Side-chain substitutions in an antibody Fv modelled against mannose-6-phosphate isomerase

The target is a bacterial mannose-6-phosphate isomerase, or possibly a single domain of that enzyme. The site addressed here spans strands and loops, where hydrophobic side chains lie among charged and mostly acidic neighbours.

Target sequence: MSEINQLGKVYERPWGTYQTINFTDKSQTKIITVKPQGQLSLQKHFKRAEHWVVVTGRPTITVDDNVREYNVGEHIFIPKEAVHRLENFTDSDIQIIEVQVGDYLGEDDIVRLEDIYKRS

Starting antibody Fv: VH: QVQLVQSGAEVKKPGASVKVSCKGSGYTFTDYEIHWVRQAPGQRLEWIGEIFPRVDWTKYNQKFKGRVTLTVDISASTAYMELSSLRSEDTAVYYCARAILSRPLLGVFDIWGQGTLVTVSS VL: DVVMTQSPLSLPVTPGEPASISCRSSQSLLSLVLGRKLNWYLQKPGQSPQLLIYGASNRASGVPDRFSGSGSGTDFTLKISRVEAEDVGVYYCMQNVQSPYTFGQGTKVEIK

Predicted structure:
């Protein structure tokens, strides 16, 4: 039985929070907030693509071999299977809106290639 | 203790299909990809494709797309490779291999099955 | 497809001598995020391949320190500082930077 995010519930992680704000049959929309110096895992997923819009702050975003800082209002496309990471090296929270699109949106599709909070 | 055990050798006629099994044990089957590689006599190793059991995701070498199907049975911890429309040049040893999904070993084949000889002869 | 070219294809050695195997790729194997996506496998007589080196230069668990890998971009080398009888077999380089994953032709190391 795969775990399904509860609509509206804020989930806490070492790097910040995420919250699913909308579901459809083929989409999930999340708010992701990353506290200062927070780093999500380097990850990929096979069954979904993602579209990110920067709402607050200046995150550092990796998509495959492209690593750069992004400004408020910029859009980032993450294709299926692309290696990606969201990081906050600033002194303020950053926030993105993430729209996932695909036939399967379960959290067990996430493969974490590196996670600094799970070491040892 | 971690091992991949493959089904036995097969002899097939041209035009037939073959299905090779690969049973994993000693590890969490859904945490790793299974890749398939073959070695024809006197030839280099050739990658066929990959499957991620957790979400039943596949990718195929274009040379085999349309003739190969990779599947899994999670409850049996077993991966399958089916190759159809066999020709004499498909005679080879077919291997399954487990691939690691985290750094620093990402995509590395750390455990291989013993190999399955498939002979295609008229 | 990324073409992998090994040399030599046959390498007879005297026990205790060094051996060196070259592998060249038609494209860079460097992922700026994931590192060098070049691996070495040894297939001993009658056995399945086994991992020796990953990420161009890292020895897999249990691999003796007489094995070392090096290289960058498109040119890679596997060295055996002193060949032992148990080192006979066929050595393959493999790229996993992009699909389809591809192997070199193999280098057969044997005792002369």
């Amino acid at each position: 039985m795969s775990e399904i995010n509860q609509l509206g519930k804020v989930y806490e992680r070492p790097w910040g929070t995420y919250q699913t704000i909308n579901f459809t049959d083929k989409s999930q929309t999340k708010i992701i907030t990353v506290k200062p110096q927070g780093q999500l895992s380097l990850q990929k997923h096979f069954k979904r693509a993602e579209h990110w819009v920067v709402v607050t702050g200046r995150p550092t975003i990796t998509v495959d071999d492209n690593v750069r800082e992004y400004n408020v209002g910029e859009h980032i496309f993450i294709p299926k299977e692309a290696v990606h990471r969201l990081e906050n090296f600033t002194d303020s929270d950053i926030q993105i809106i993430e729209v996932q699109v695909g036939d399967y949106l379960g959290e067990d599709d996430i493969v974490r290639l590196e996670d600094i909070y799970k070491r040892s | 203790q971690v091992q991949l055990v493959q089904s036995g050798a097969e002899v097939k006629k041209p035009g037939a299909s073959v299905k090779v099994s690969c049973k994993g044990s000693g590890y969490t089957f859904t945490d790793y990809e299974i890749h398939w590689v073959r070695q024809a006599p006197g030839q280099r190793l050739e990658w066929i494709g990959e499957i991620f059991p957790r979400v039943d995701w596949t990718k195929y070498n274009q040379k085999f797309k349309g003739r190969v199907t990779l599947t899994v049975d999670i409850s049996a911890s077993t991966a399958y490779m089916e190759l159809s429309s066999l020709r004499s040049e498909d005679t080879a040893v077919y291997y399954c291999a487990r691939a690691i999904l985290s750094r620093p070993l990402l995509g590395v084949f750390d455990i291989w099955g013993q190999g399955t000889l498939v002979t295609v002869s008229s | 497809d990324v073409v992998m070219t090994q040399s030599p294809l046959s390498l007879p050695v005297t026990p205790g001598e060094p051996a060196s195997i070259s592998c060249r790729s038609s494209q860079s194997l460097l992922s700026l995020v994931l590192g060098r996506k070049l691996n070495w496998y040894l297939q001993k007589p009658g056995q399945s391949p086994q991992l020796l080196i990953y990420g161009a230069s890292n020895r897999a668990s249990g691999v003796p320190d007489r094995f070392s890998g090096s290289g960058s971009g498109t040119d890679f080398t596997l060295k055996i500082s002193r060949v032992e009888a148990e080192d006979v077999g066929v050595y393959y380089c493999m790229q996993n930077v992009q699909s389809p994953y591809t192997f070199g032709q193999g280098t057969k190391v044997e005792i002369k």

All structures and binding outcomes described here are computer predictions rather than measurements. Numbering is sequential along each chain and follows no antibody convention. Antibody residues carry the label VH or VL, and unlabelled residues belong to the target.

In the starting model, CDR-H2 lies against Phe46, Lys47 and the loop containing Asp108 and Asp109. CDR-H3 meets the strand from Val111 to Glu114, while CDR-L1 reaches Leu42 and Asp65. Each candidate is built from and compared with the baseline, the best design so far, and its substitutions are carried forward only if it improves on that design.

The first candidate combines VH p.Leu101Phe with VL p.Val33Lys and is predicted to weaken binding greatly. In the baseline, VH Leu101 of CDR-H3 rests against Val111, while VL Val33 of CDR-L1 touches Leu42 and hydrogen-bonds to Asp65 through its backbone. The candidate cannot be placed reliably on the target. Either a bulky ring or a charge could disturb these hydrophobic contacts, but the two effects cannot be separated.

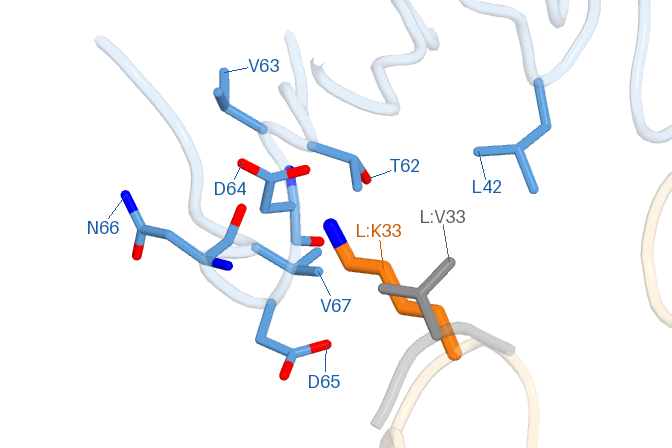
VL p.Val33Lys is laid onto the earlier design's pose, with the old side chain gray, the new one orange and target residues, including Leu42 and Asp65, blue. Here and below, any dashes link polar atoms that lie close in one sampled model; the discussion ignores those that don't recur across predictions.

VH p.Phe52Trp, in CDR-H2, is predicted to diminish binding sharply. The phenylalanine contacts both Phe46 and Val111, bridging a loop and a strand of the target. With tryptophan, no dependable complex emerges. Since both side chains are aromatic, a plausible inference is that the larger indole does not fit this space.

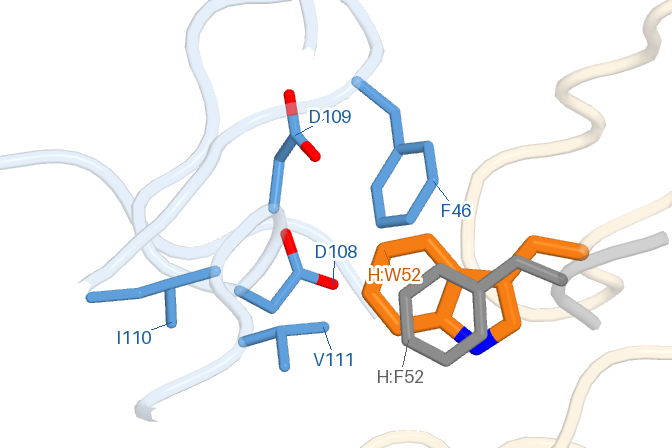
VH p.Phe52Trp is shown with target Phe46 and Asp108 to Val111.

With VH p.Leu101Asp, binding is predicted to weaken severely. A leucine that lies against Val111 gives way to a shorter, charged side chain, and the position of the antibody becomes uncertain. A carboxylate is costly to remove from water, and a valine side chain would offer it no polar partner in return.

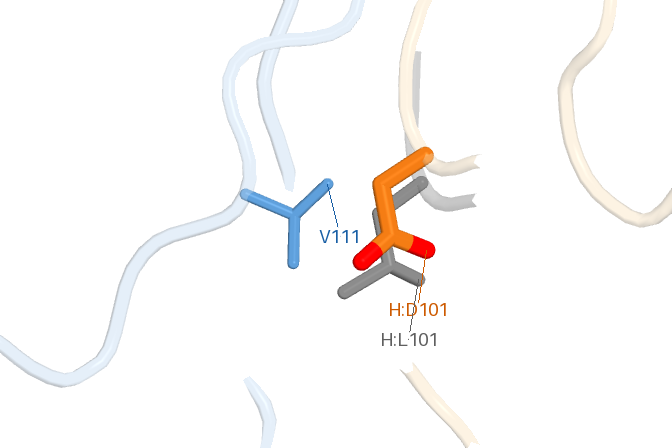
VH p.Leu101Asp appears beside target Val111.

The CDR-L1 substitution VL p.Leu34His is predicted to diminish binding by a wide margin. The leucine only grazes Leu42 and Val83, and the histidine candidate has no trustworthy placement. A polar ring may suit these hydrophobic neighbours poorly, although such light contacts do not explain so large a loss.

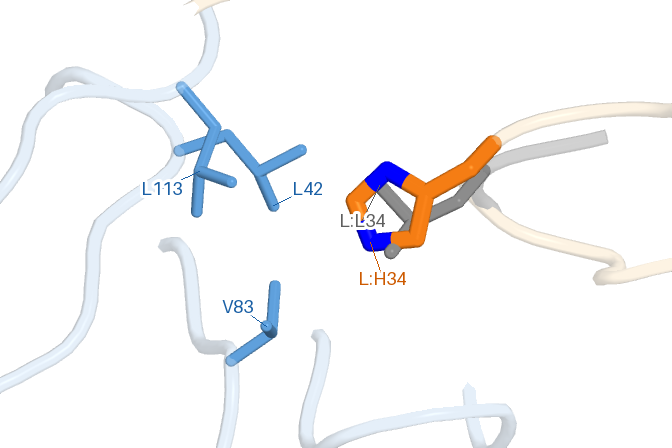
VL p.Leu34His is drawn with target Leu42, Val83 and Leu113.

VH p.Val55Ile, in CDR-H2, is predicted to strengthen binding. The valine sits against Phe46, Lys47 and Asp109, with a hydrogen bond from its backbone to Lys47. Isoleucine preserves all of this and also reaches Asp108. Nearby, VH Trp57 gains contact with Lys47 but loses its hydrogen bond to Glu81. The extra carbon probably fills space against the target's loops while keeping the branched shape of valine. This candidate becomes the baseline.

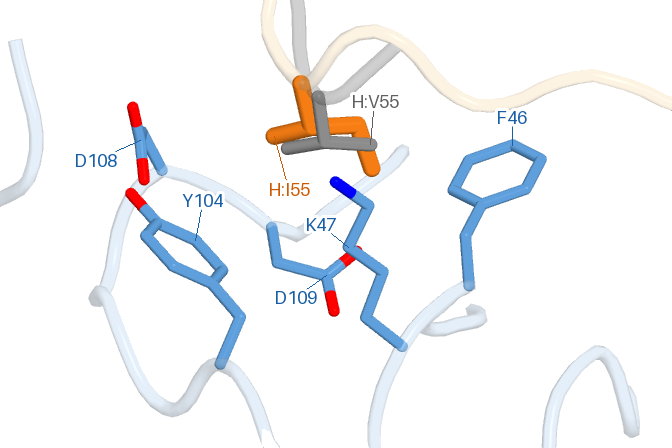
VH p.Val55Ile is shown among target Phe46, Lys47, Tyr104, Asp108 and Asp109.

VH p.Leu101Asp returns on the new baseline and is again predicted to weaken binding greatly. As before, replacing the leucine that meets Val111 leaves no reliable model of the complex. The gain in CDR-H2 does not appear to offset a charge at this hydrophobic contact.

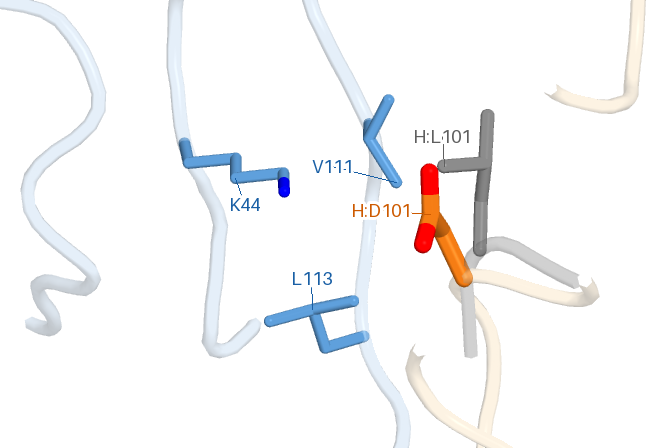
VH p.Leu101Asp is drawn with target Lys44, Val111 and Leu113.

Together, VH p.Ser102Asp and VL p.Ser31Asn are predicted to diminish binding. VH Ser102 fits against Leu113, whereas the aspartate only brushes Arg112 and Leu113 and forms no salt bridge with the arginine. VL Ser31 hydrogen-bonds to Asp65, which the asparagine scarcely reaches. Both contacts loosen, so either substitution could account for the loss.

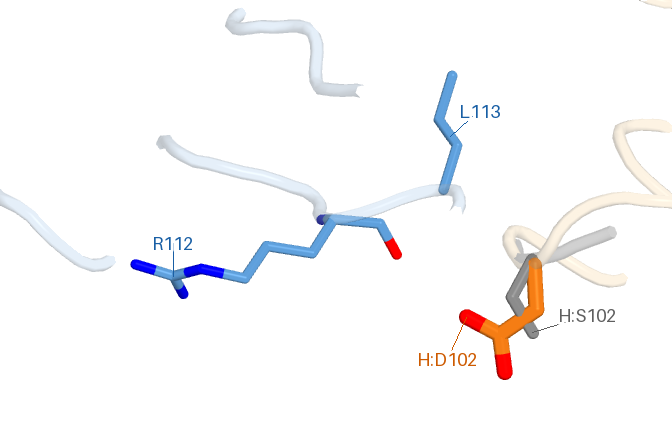
VH p.Ser102Asp appears with target Arg112 and Leu113.

In CDR-H1, VH p.Glu33Met is predicted to boost binding. The glutamate makes only glancing contact with Phe46, while methionine settles against it. A flexible, nonpolar side chain is a good partner for an aromatic ring, and removing a negative charge near an acidic site may also help. The substitution joins VH Ile55 in the baseline.

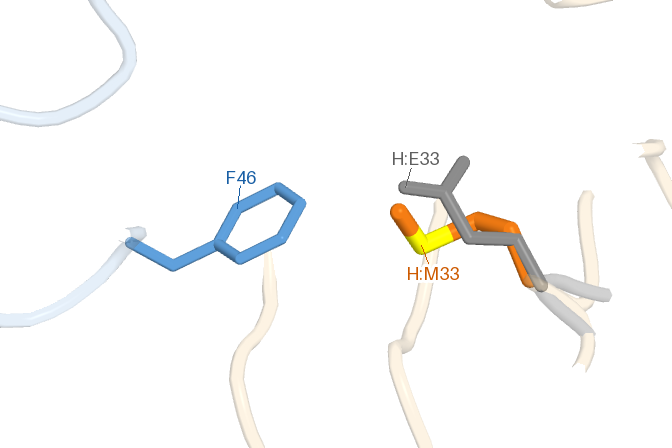
VH p.Glu33Met is shown next to target Phe46.

A candidate carrying VH p.Arg54Tyr and VH p.Ser102Tyr is predicted to weaken binding drastically. In the baseline, VH Arg54 of CDR-H2 lies along Asp108 and hydrogen-bonds to the backbone of Asp108 and Ile110, while VH Ser102 contacts Leu113. The double tyrosine candidate finds no convincing orientation. Loss of the arginine's hydrogen bonds and crowding at the small serine's position are both possible causes.

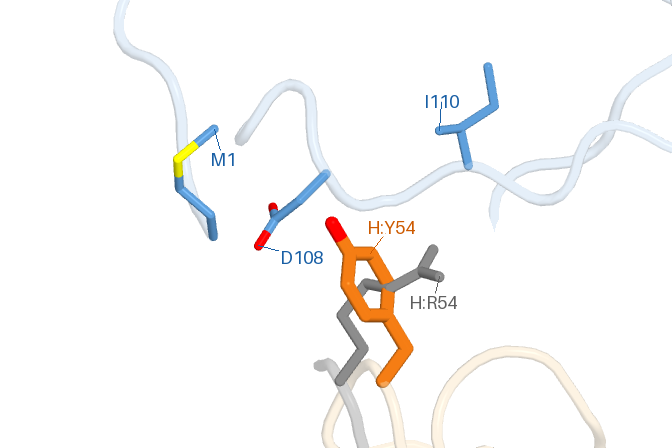
VH p.Arg54Tyr is drawn with target Met1, Asp108 and Ile110.

Pairing VH p.Lys59His with VH p.Arg103Leu leaves predicted binding about the same. VH Lys59 in CDR-H2 forms a salt bridge with Glu81, whereas histidine makes no lasting contact. In CDR-H3, the salt bridge from VH Arg103 to Glu114 also disappears, but leucine keeps the backbone-to-backbone hydrogen bond with Leu113 and leans against that residue. VL Leu34 additionally gains contact with Val83. Either the salt bridges contribute little or the new hydrophobic contacts compensate for them. The baseline is retained.

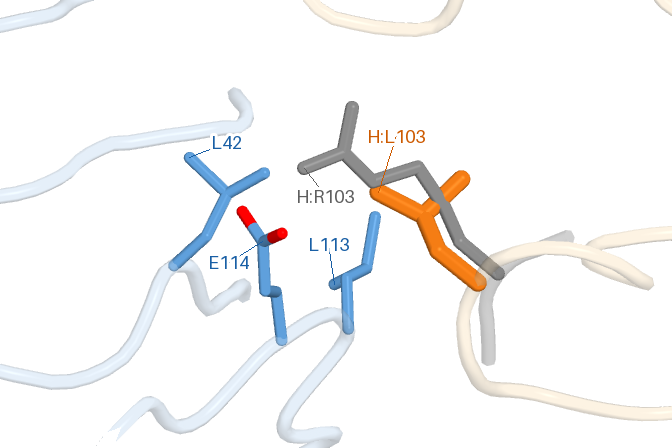
VH p.Arg103Leu appears with target Leu42, Leu113 and Glu114.

VH p.Trp57Phe is predicted to diminish binding. This CDR-H2 tryptophan spans Phe46, Lys47 and Glu81, and phenylalanine keeps Phe46 and Glu81 but loses Lys47. The breadth of the indole seems useful here, in contrast to VH position 52, where the smaller ring is preferred.

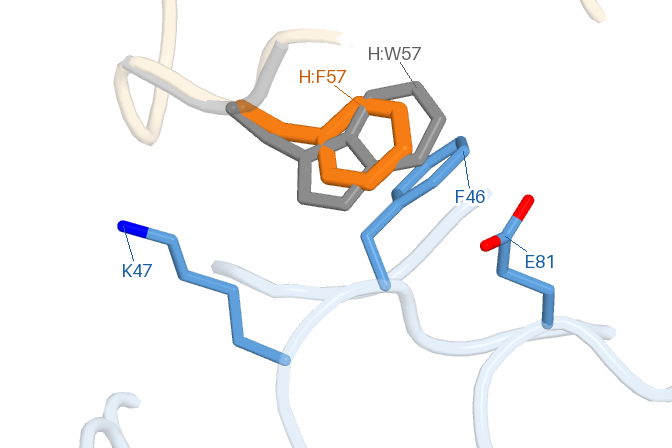
VH p.Trp57Phe is shown against target Phe46, Lys47 and Glu81.

VH p.Leu106Thr with VL p.Leu32Tyr is predicted to leave binding essentially unchanged. In CDR-H3, threonine maintains the leucine's contact with Leu113. In CDR-L1, tyrosine preserves the packing and backbone hydrogen bond with Asp65 and extends to Val67, but neighbouring VL Val33 loses contact with Leu42. The gain and loss may cancel, and neither substitution is kept.

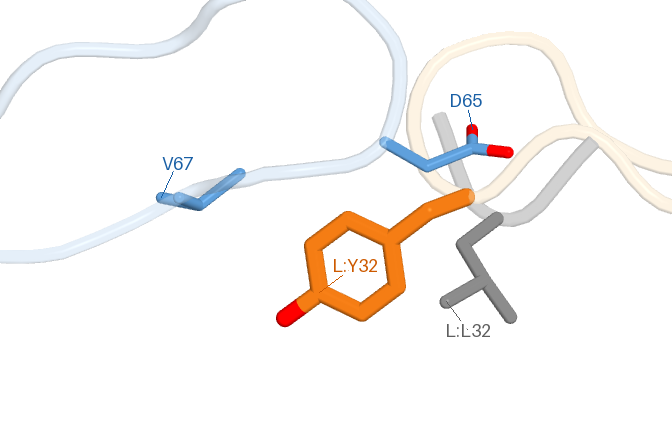
VL p.Leu32Tyr is drawn beside target Asp65 and Val67.

The combination of VH p.Arg54Glu and VH p.Arg103Leu has little effect on predicted binding. The glutamate still touches Asp108, but it gives up the arginine's hydrogen bonds to the target backbone and brings like charges close together. The leucine trades the salt bridge with Glu114 for packing against it and retains the backbone bond to Leu113, while VL Leu34 again gains Val83. These contacts do not readily explain why the charge reversal is tolerated. The result suggests that neither arginine is indispensable, at least in this pairing, and the baseline stands.

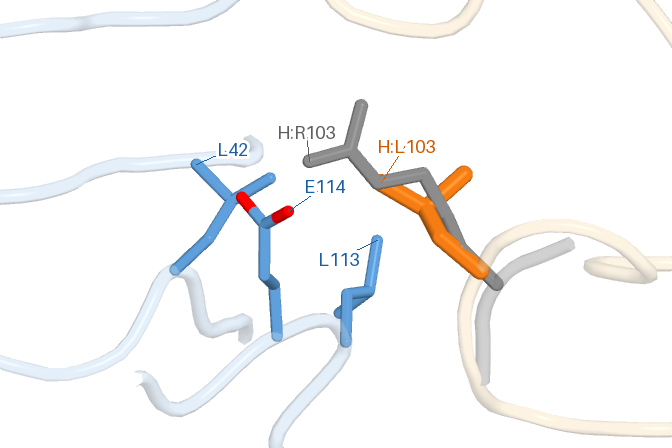
VH p.Arg103Leu is shown near target Leu42, Leu113 and Glu114.

With VL p.Leu34Ile, binding is predicted to hold steady. The leucine, which in the current baseline rests on Leu113, is replaced by an isomer that contacts Val83 instead. VL Val33 gains packing against Asp64 and Asp65, while VL Ser31 loses its hydrogen bond to Asp65. The loop appears to exchange contacts of similar worth, accommodating an aliphatic replacement far better than the earlier histidine. The substitution is not carried forward.

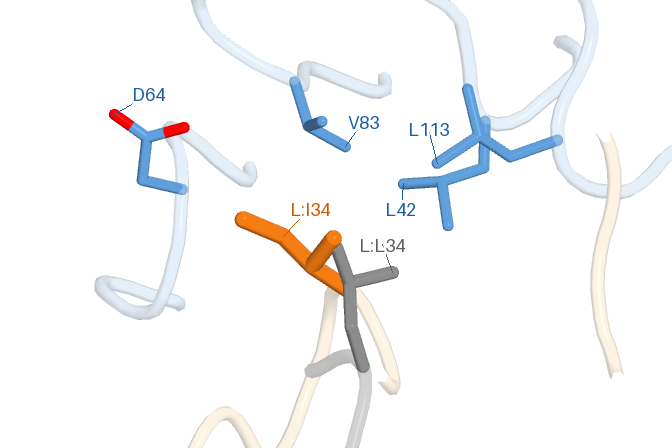
VL p.Leu34Ile appears among target Leu42, Asp64, Val83 and Leu113.

VL p.Ser31Arg and VL p.Lys37Arg, both in CDR-L1, are together predicted to strengthen binding. At VL position 31, the serine's hydrogen bond to Asp65 gives way to an arginine lying against the same residue. At VL position 37, neither lysine nor arginine makes persistent contact with the target. A longer, positive side chain near Asp65 is a plausible source of the gain, but no salt bridge is modelled and neither substitution is tested alone. Both enter the baseline.

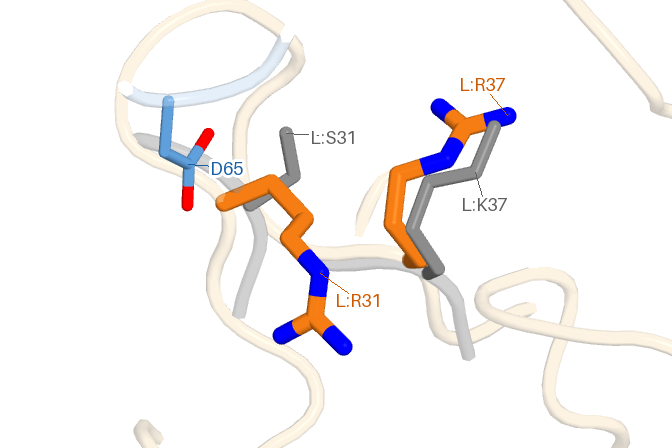
VL p.Ser31Arg and VL p.Lys37Arg are drawn with target Asp65.

VH p.Ile55Glu is predicted to diminish binding steeply. Glutamate keeps the contacts with Phe46, Lys47 and Asp109 and the backbone hydrogen bond, and it even adds a salt bridge to Lys47. However, it loses Asp108 and places its charge close to Asp109. VH Arg54 also loses its packing and hydrogen bond with Asp108, and VH Trp57 leaves Lys47 while regaining its bond to Glu81. Repulsion from the acidic loop and looser packing probably outweigh the new ion pair.

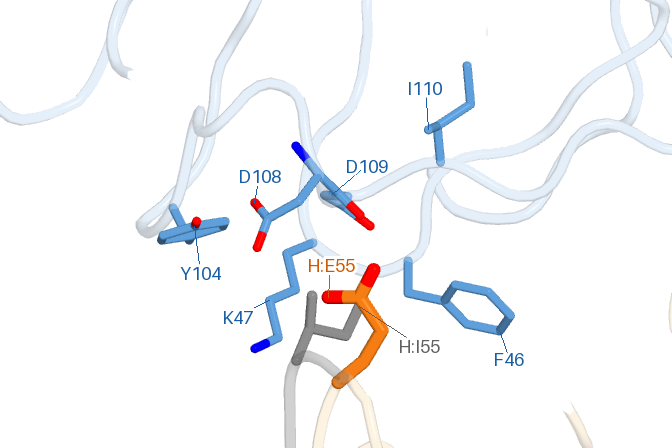
VH p.Ile55Glu is shown with target Phe46, Lys47, Tyr104 and Asp108 to Ile110.

For VH p.Leu101Pro, binding is predicted to weaken. The leucine's packing against Val111 is reduced to faint contacts with Val111, Arg112 and Leu113. Proline is nonpolar, but it has less reach and constrains the backbone. Taken with the aspartate candidates, this suggests that the position needs both hydrophobicity and sufficient length.

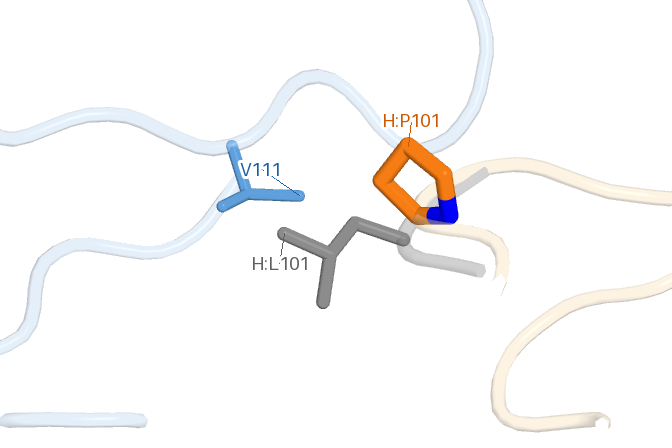
VH p.Leu101Pro appears next to target Val111.

The best design overall carries VH p.Glu33Met, VH p.Val55Ile, VL p.Ser31Arg and VL p.Lys37Arg. Together these are predicted to strengthen binding greatly relative to the starting Fv, and the interface is modelled with confidence.

Final design: VH: QVQLVQSGAEVKKPGASVKVSCKGSGYTFTDYMIHWVRQAPGQRLEWIGEIFPRIDWTKYNQKFKGRVTLTVDISASTAYMELSSLRSEDTAVYYCARAILSRPLLGVFDIWGQGTLVTVSS VL: DVVMTQSPLSLPVTPGEPASISCRSSQSLLRLVLGRRLNWYLQKPGQSPQLLIYGASNRASGVPDRFSGSGSGTDFTLKISRVEAEDVGVYYCMQNVQSPYTFGQGTKVEIK

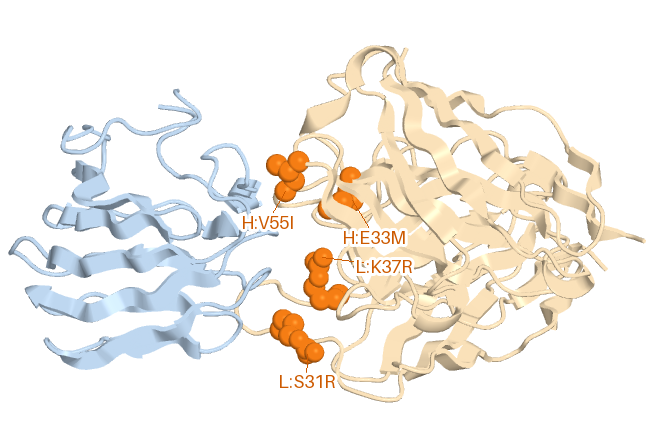
The whole final complex is shown with the target in pale blue, the antibody in pale orange and the side chains that differ from the start as orange spheres.

Against this target, the predictions favor a closely fitted nonpolar cluster around Phe46: methionine at VH 33, phenylalanine at VH 52, isoleucine at VH 55 and tryptophan at VH 57. Along the target strand they favor leucine at VH 101 against Val111, with a backbone hydrogen bond from VH 103 to Leu113 that either arginine or leucine can supply. Serine remains the safest choice at VH 102, although its replacements are tested only in pairs. In CDR-L1, they favor an aliphatic residue at VL 34 and the arginine pair at VL 31 and VL 37, of which only the former contacts Asp65.

The salt bridges to Glu81 and Glu114 appear more negotiable than the nonpolar contacts at Phe46 and Val111. The changes to avoid, on these predictions, are an acidic side chain at VH 55 or VH 101, proline at VH 101, histidine at VL 34, a larger ring at VH 52 and a smaller one at VH 57.